Q: How does the starting nanobody sit on its target, a CHAD domain-containing protein from Aeromonas?

Target: MEHERDVILAFSQATVHLRQGADEEAVHGYRIAGRRVLSLLALWRPLIYEPRLERQLASAIKALSALRDAQVHALHFGDKAGTQSAVPVPELESALLAWWLRREEWGRQPQLARFYAMSLGAGLLERLDVDGPLALRQWHALRLAVKAGRYGVELLVSQGDAPLGWLAELCEWQELLGQLQDRRQWRRRLALEGELGTADKLATQLTQRQRQLERRRPVLRELAVRMAQRGG

Starting nanobody: QVQLVESGGGLVQPGGSLRLSCVDSRSISNVYTMNWYRQAPGKERELVAALFNKGLTNYADSVKGRFTISRDNAKNTVYLQMRDLKPEDTAVYYCNLVRASSGGGGPWGQGTQVTVSS

This is the structural model for those sequences.
């Protein structure tokens, strides 16, 4: 059974689950399965370019994140007004089936894995090749690129088209960058709540973590170069 | 009634060169990816070169260093420059111009035959 077919089937199952109810598990599963489909669409983009499908899926994932954030905010502040029991789930099934039929027409195309790896590496390098230390917003942009790269490399590894070590490195970096982002979010929330002394201590910790990550930035850059050279 | 025409193939000796052309009746300035692929008798289609609209190129290992993909937007033409040709390069060559689609693949031409024979 092809792993690409499994990615499509898992998204279909997550879609059914979400339509039955938008609990935390259903929302989480849909977002993960959806990101895996986005990676599959990106892998095939040189031969099958469906930007509307990609945007619809990305928007659906983003809307669920906003919904969860709004639900958590409303619960925290006790606001129950305007809450709906049903979550709109876009109908992407026929577009994904049409996409899959076009994908099957191409058969095996091992050069796509090289193209995709090069694209992921280039995306990382664009965010890493900045003169001087990265600002916090640049570290956040890099975190998003690492997350996208992790899902892309996960797909490539599952097909035997990338080394498992690439996935391990990206997972490690995803965790490190997540820890930085967590402290950035905590500082911002504490400042908004008036806890300025604690927020100042977090600002000092953020600076220390940024310096630690700067010392390691060349390691991630070496991975990005290896990924880009695999395509070329 | 879109037409895509490949040309420039022929018979050539090993070590020789050919330049293939692919002409589309529509503008190629908005094409996302320009591809060349080939099919020899009894073999599956092989993607040999890709050029993205923003300039990135990629090549199959079997042709890297010998083939170059390029374009001329003013002439709506995509090229495949083939150098140091080998008998293994014998195939029908097709181009494929990938656009944001409303649900279908692009048109396919008849291809152009390349034969490398001593």
């Amino acid at each position: 059974m092809e792993h690409e077919r499994d990615v499509i089937l898992a998204f279909s199952q997550a879609t059914v689950h979400l339509r039955q109810g938008a609990d935390e598990e259903a929302v989480h599963g849909y977002r993960i399965a959806g990101r895996r489909v986005l990676s599959l669409l990106a892998l095939w983009r040189p031969l099958i370019y469906e930007p509307r499908l990609e945007r619809q899926l990305a928007s659906a994932i983003k809307a669920l994140s906003a919904l969860r954030d709004a639900q958590v905010h409303a619960l925290h502040f006790g606001d129950k007004a305007g809450t709906q029991s049903a979550v709109p789930v876009p109908e992407l099934e026929s577009a994904l089936l049409a996409w899959w039929l076009r994908r099957e027409e191409w058969g095996r195309q091992p050069q796509l894995a090289r193209f995709y790896a090069m694209s992921l590496g280039a995306g990382l390098l664009e965010r890493l090749d900045v003169d001087g230390p990265l600002a916090l917003r640049q570290w956040h942009a890099l975190r998003l690129a690492v997350k996208a790269g992790r899902y892309g490399v996960e797909l490539l590894v599952s097909q035997g088209d990338a080394p498992l070590g690439w996935l391990a490195e990206l997972c490690e970096w995803q965790e490190l960058l997540g820890q930085l982002q967590d402290r950035r979010q905590w500082r911002r929330r504490l400042a908004l709540e008036g806890e300025l002394g604690t927020a100042d201590k977090l600002a000092t910790q953020l600076t220390q973590r940024q310096r630690q990550l700067e010392r390691r930035r060349p390691v991630l850059r070496e991975l990005a170069v290896r990924m880009a050279q695999r395509g070329g | 009634q879109v037409q895509l025409v490949e040309s420039g193939g022929g018979l050539v000796q090993p070590g020789g060169s050919l330049r293939l052309s692919c002409v589309d009746s529509r503008s190629i300035s908005n094409v996302y990816t320009m591809n060349w692929y080939r099919q020899a008798p009894g073999k599956e289609r092989e993607l040999v070169a890709a050029l993205f609209n923003k300039g990135l190129t990629n090549y199959a290992d079997s042709v890297k260093g010998r083939f170059t993909i390029s374009r001329d937007n003013a002439k709506n033409t995509v090229y495949l420059q083939m150098r140091d040709l080998k008998p293994e390069d014998t195939a029908v060559y097709y181009c494929n111009l990938v656009r944001a689609s409303s649900g279908g693949g692009g048109p396919w031409g008849q291809g152009t035959q390349v034969t490398v024979s001593s």

A: The predictions give it no reliable placement. All structures and binding effects here come from computation rather than measurement. Residues are numbered sequentially along each chain, not by an antibody scheme, and belong to the binder unless marked as the target's. Each candidate is built on and compared with the baseline, the best design so far.

Q: Is predicted binding stronger or weaker with F52→N/N58→A?

A: Stronger, and this becomes the baseline. The nanobody now settles into a pose, with N52 and A58 of CDR2 both resting against F115 on a target helix. Both side chains are smaller than before, which may let CDR2 approach that aromatic ring, but this candidate cannot separate their contributions.

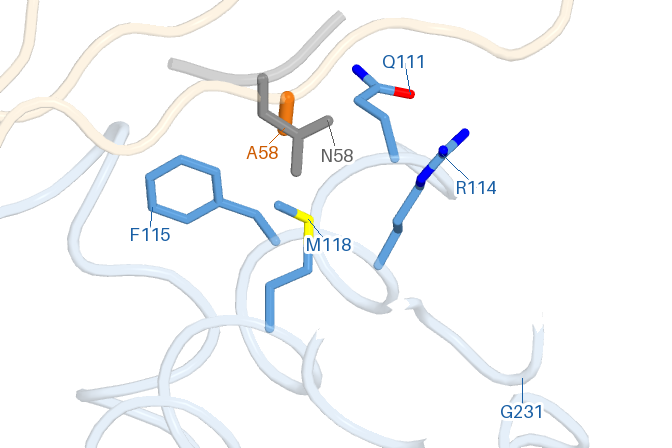
N58→A near target Q111, R114, F115, M118 and G231, with the old side chain gray, the new one orange and target residues blue. Only one of the repeated predictions is pictured each time, with dashes for its possible hydrogen bonds; the text counts only contacts that most of the models share.

Q: Any predicted binding benefit from T33→I?

A: Yes, a predicted benefit, so it is carried forward. In CDR1, T33 lies against target P46, whereas I33 also reaches target R45 and F115. N96 in CDR3 gains a hydrogen bond to the backbone of target P46 as well. Isoleucine keeps threonine's branching next to the backbone while replacing the hydroxyl with hydrocarbon, which plausibly suits a spot between proline and phenylalanine rings.

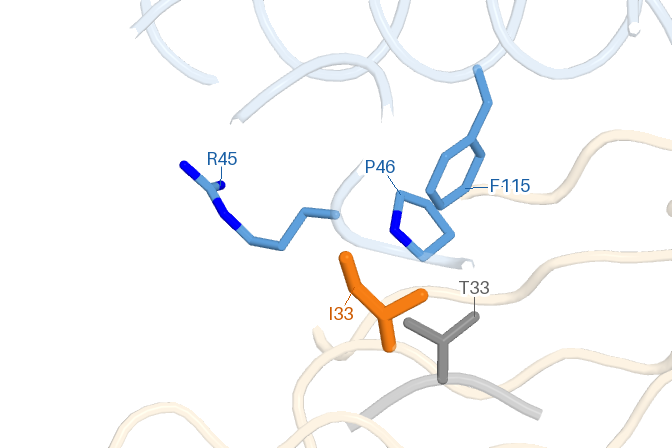
T33→I with target R45, P46 and F115.

Q: Judge L51→I: does modelled binding drop?

A: Yes, it drops sharply, and L51 stays. This CDR2 position only grazes target F115 with either residue, so the contacts don't explain the loss. Moving the branch closer to the backbone might disturb how the loop is supported.

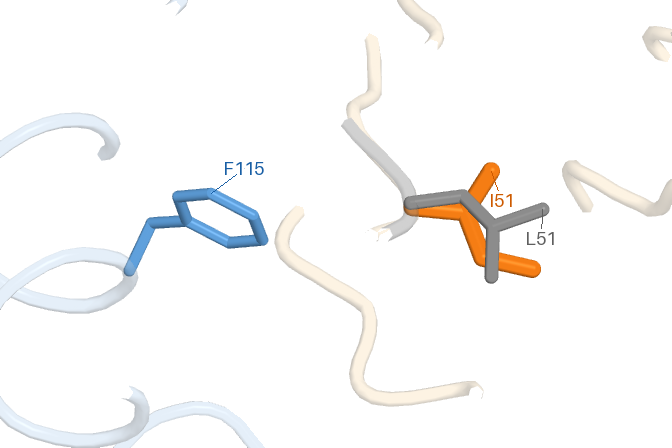
L51→I with target F115.

Q: Would you expect Y59→F/V98→I to help the binder engage the target?

A: No, it should hinder engagement, so neither substitution is kept. Position 59 in CDR2 retains its backbone hydrogen bond to target R114, which needs no tyrosine hydroxyl. In CDR3, V98 nestles against target R45, P46 and Y49, but I98 holds only Y49, and I33 loses contact with target F115. The extra carbon at 98 may nudge the surfaces apart, though F59 could share the blame.

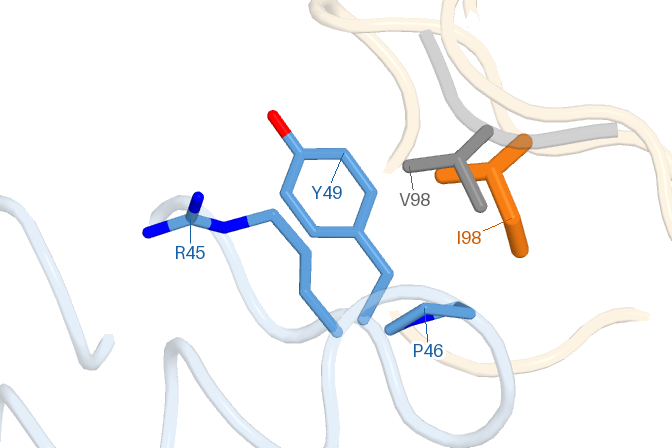
V98→I with target R45, P46 and Y49.

Q: Is Y32→E/S101→G/G104→M predicted to bind worse than the baseline?

A: No, it's predicted to bind far better, and all three substitutions enter the baseline. In CDR3, S101 has no lasting contact, while G101 forms a backbone hydrogen bond to Y49 in a target loop. The other two positions give up contacts: Y32 in CDR1 leans on target R45, and G104 brushes target Y49 and P51, but neither E32 nor M104 touches the target consistently. A reshaped CDR3, or glutamate's attraction to target arginines, might help, but no single substitution can be credited.

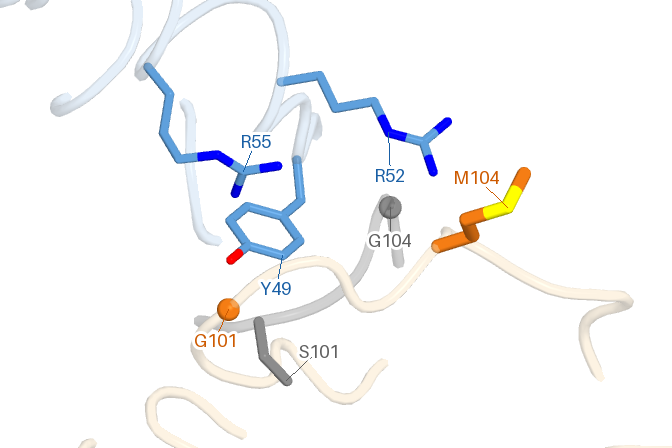
S101→G/G104→M with target Y49, R52 and R55.

Q: Stronger or weaker predicted binding for G101→S?

A: Neither; about equal, so G101 stays. The backbone hydrogen bond to target Y49 gives way to one with target R55. Since restoring serine makes little difference, the previous gain probably owes more to E32, M104 or both than to glycine.

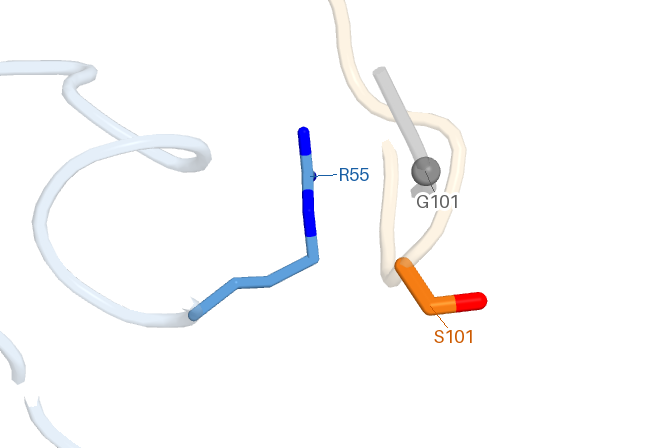
G101→S with target R55.

Q: Does N35→H/Y59→L bring any predicted benefit?

A: None. It's a large predicted liability and is discarded. In the baseline, N35 of CDR1 hydrogen-bonds to the backbone of target P46, and the backbone of Y59 bonds to target R114. The candidate has no dependable pose. A histidine ring may not reproduce the small amide's geometry, though losing the aromatic ring at 59 could also matter.

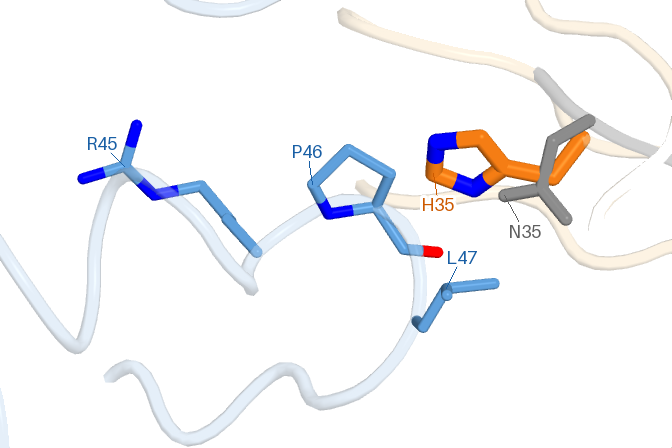
N35→H, laid onto the earlier design's pose, with target R45, P46 and L47.

Q: Judge I33→M: does computed binding fall?

A: Yes, it falls steeply, and I33 remains. Its packing against target R45, P46 and F115 gives way to an uncertain placement of the whole nanobody. Methionine is also hydrophobic, but longer, unbranched and more flexible, so this site seems to care about shape as well as greasiness.

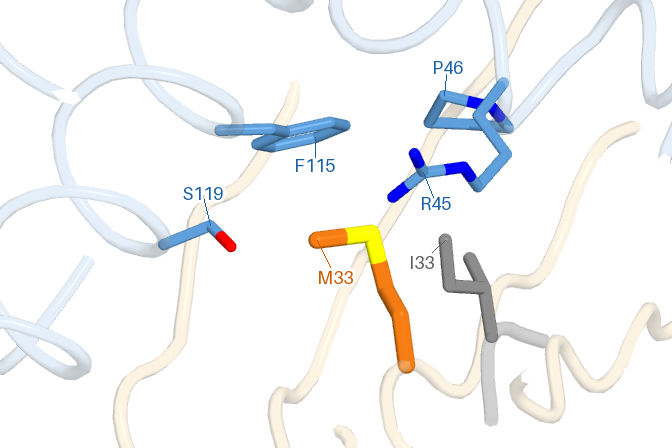
I33→M with target R45, P46, F115 and S119.

Q: Would you expect N52→I/Y59→D to help engagement?

A: No, it should hinder engagement badly, and the baseline stands. With no settled pose, neither the contact from 52 to target F115 nor the backbone bond from 59 to target R114 can be assigned. Isoleucine may fit awkwardly beside the ring, or aspartate may be a poor replacement for tyrosine in supporting CDR2. The two effects can't be separated.

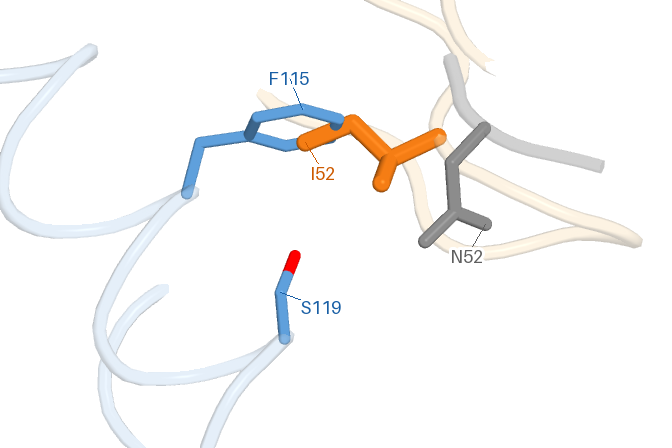
N52→I, laid onto the earlier design's pose, with target F115 and S119.

Q: Is I33→W a worse binder than the baseline in the predictions?

A: Yes, it's predicted to be far worse, so it is dropped. The nanobody again lacks a reliable placement. Tryptophan's broad double ring is probably too large for the space isoleucine fills among target R45, P46 and F115.

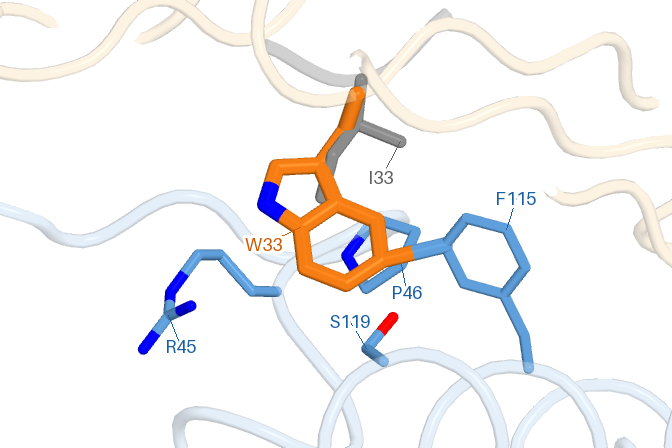
I33→W with target R45, P46, F115 and S119.

Q: Pick the word for the modelled binding of G101→A/S102→D: stronger or weaker?

A: Neither; it's modelled as about equal, and the baseline is unchanged. A101 only skims target Y49, losing glycine's backbone hydrogen bond, but neighboring A100 picks one up to the same residue. S102 lightly touches target R55, and D102 makes no persistent contact despite its complementary charge. This part of CDR3 appears able to trade one backbone bond for another.

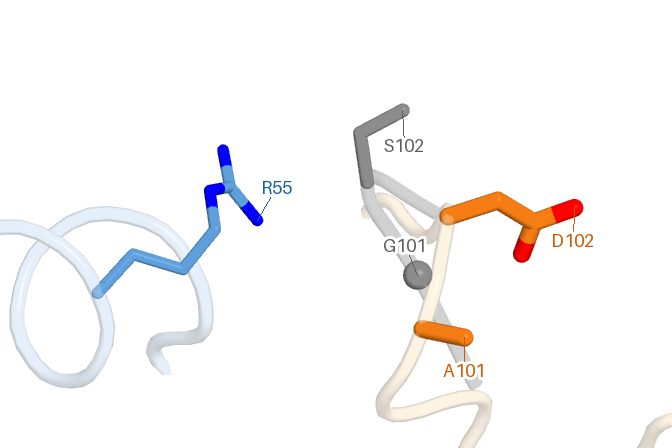
G101→A/S102→D with target R55.

Q: Any expected binding benefit from L51→I/A58→K/G103→L?

A: None. It's a severe predicted liability, and nothing is kept. In the baseline, A58 sits against target F115, L51 grazes it, and G103 brushes target P51, while the candidate finds no convincing pose. L51→I is already very costly alone, so this says little about the other two, although a long, charged lysine could crowd the place alanine occupies.

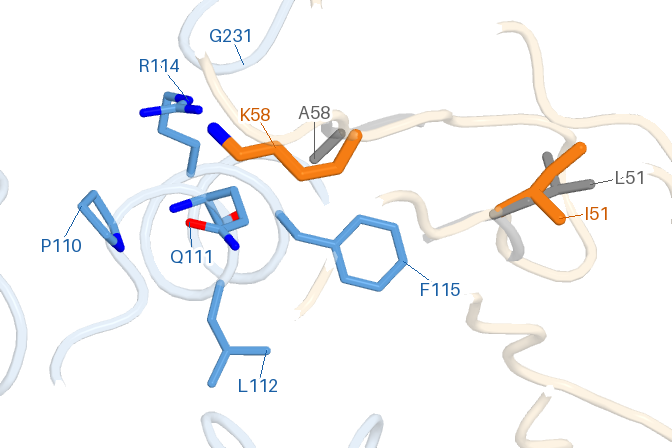
A58→K/L51→I, laid onto the earlier design's pose, with target P110, Q111, L112, R114, F115 and G231.

Q: Judge I33→L/T57→K/G101→I: does predicted binding drop?

A: Yes, it drops a long way, and the candidate is set aside. Its pose is unresolved, leaving no clear counterpart to I33's packing, T57's light touch on target F115 and M118, or G101's bond to target Y49. Leucine branches farther out than isoleucine, so a mismatch at 33 would fit the methionine and tryptophan results. The new charge at 57 or bulk at 101 could also be responsible.

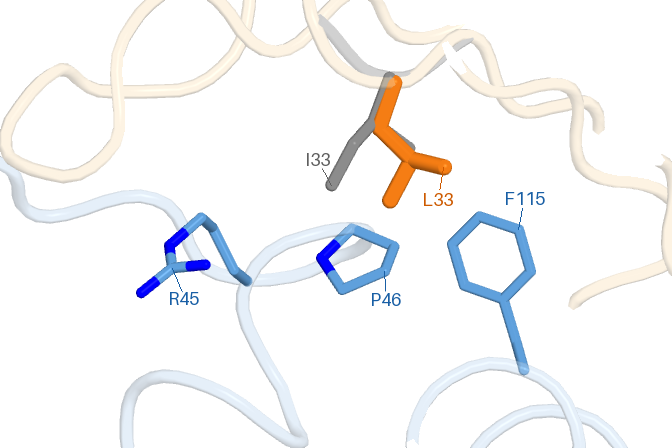
I33→L, laid onto the earlier design's pose, with target R45, P46 and F115.

Q: Would you expect R99→Y/S102→W to improve engagement?

A: No, predicted engagement seems about the same, so the baseline holds. Position 99 in CDR3 bonds to target Y49 through its backbone with either side chain, and W102, like serine, only grazes target R55. Elsewhere, E32 gains a salt bridge with target R45 while G101 loses its bond to target Y49, changes that may offset each other. The added rings seem tolerated without finding useful packing.

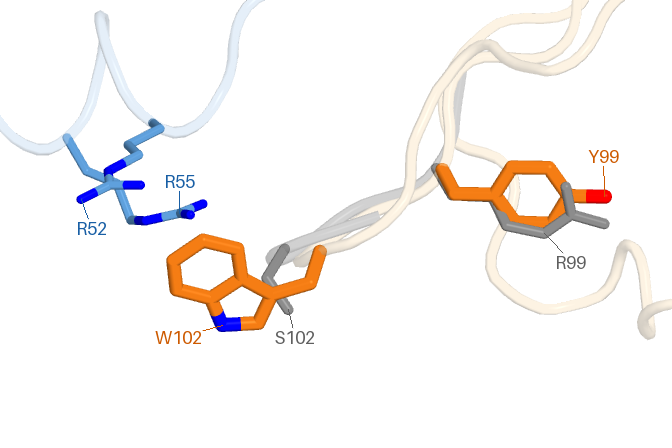
R99→Y/S102→W with target R52 and R55.

Q: Is N52→F predicted to bind worse than the baseline?

A: Yes, far worse in the predictions, and N52 is retained. Asparagine rests against target F115, but restoring the original phenylalanine leaves the nanobody without a trustworthy pose, as at the start. This isolates position 52 as important. Two aromatic rings can pack well together, but there may be room here only for something compact and polar, which would fit the isoleucine candidate too.

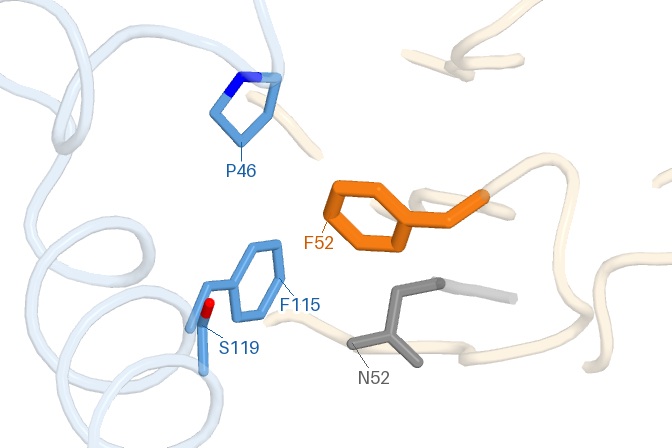
N52→F with target P46, F115 and S119.

Q: Stronger or weaker computed binding for N35→Y/T57→L/Y59→W?

A: Much weaker, so none is adopted. The baseline's hydrogen bonds from N35 to target P46 and from Y59 to target R114, and T57's glancing contact with target F115 and M118, give way to an uncertain pose. All three side chains grow, so crowding is plausible, but it can't be pinned on one.

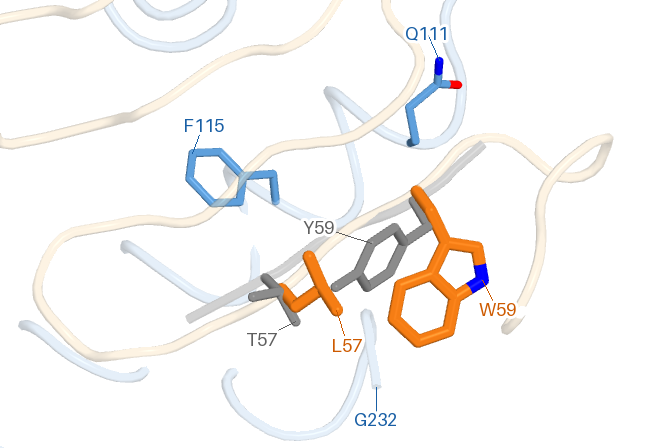
Y59→W/T57→L, laid onto the earlier design's pose, with target Q111, F115 and G232.

Q: Is there a predicted benefit from N35→D/V98→W/G101→I?

A: None. It's a major predicted liability, and the baseline stays, since no reliable pose emerges. Aspartate lacks the amide hydrogens that N35 can donate to the backbone of target P46. Tryptophan may overfill V98's place against target R45, P46 and Y49, and isoleucine could restrict the backbone where G101 bonds to target Y49. Any of these might contribute.

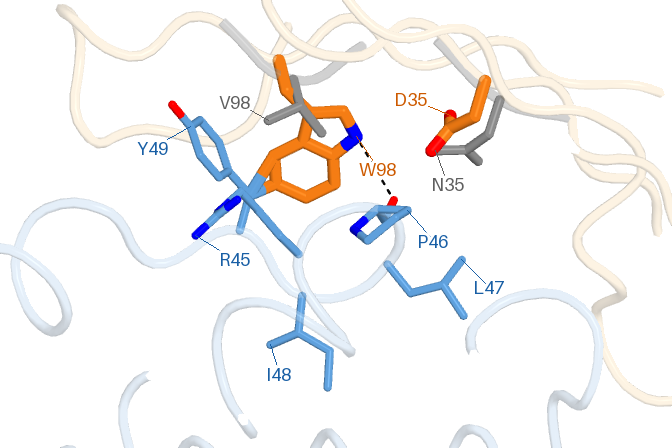
V98→W/N35→D with target R45, P46, L47, I48 and Y49.

Q: Which design comes out best overall?

A: The one carrying Y32→E/T33→I/F52→N/N58→A/S101→G/G104→M. It is predicted to bind far better than the start, with a confidently modelled interface.

Final nanobody: QVQLVESGGGLVQPGGSLRLSCVDSRSISNVEIMNWYRQAPGKERELVAALNNKGLTAYADSVKGRFTISRDNAKNTVYLQMRDLKPEDTAVYYCNLVRAGSGMGGPWGQGTQVTVSS

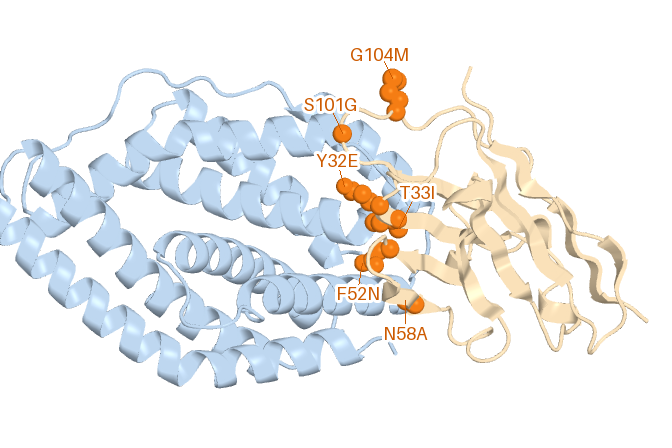
The whole final complex, with the target pale blue, the binder pale orange and side chains that differ from the start as orange spheres.

Q: What does this target want from a binder?

A: The predictions favor a close fit of compact side chains around target P46 and F115. That means a hydrophobic residue branched next to the backbone at 33, with isoleucine best, and small residues against target F115: A50, N52 and A58. V98 packs against target R45, P46 and Y49, while the amides of N35 and N96 bond to the backbone of target P46. The evidence for keeping N35, A58, Y59 and V98 comes only from combined substitutions.

Around this center, L56 meets target M118, K54 pairs with target E126, and target R114 takes both a salt bridge from D61 and a backbone bond from Y59. The framework contributes too. Binder Y37 and R45 lie against target W106, and binder R45 also forms a salt bridge with target E105 and a backbone bond to target Q109. Binder L47 packs against target L47, Q111 and L112. Apart from Y59, these surrounding positions are not varied, so their preferences are inferred from contacts alone.

CDR3 holds target Y49 partly through the backbones of 99 and 101, and the side chains at 99, 101 and 102 allow some variation. The predictions favor keeping E32 and M104 together, though their roles are unexplained. They disfavor methionine or tryptophan at 33, phenylalanine at 52 and isoleucine at 51, and suggest caution about added bulk at 35 and 98.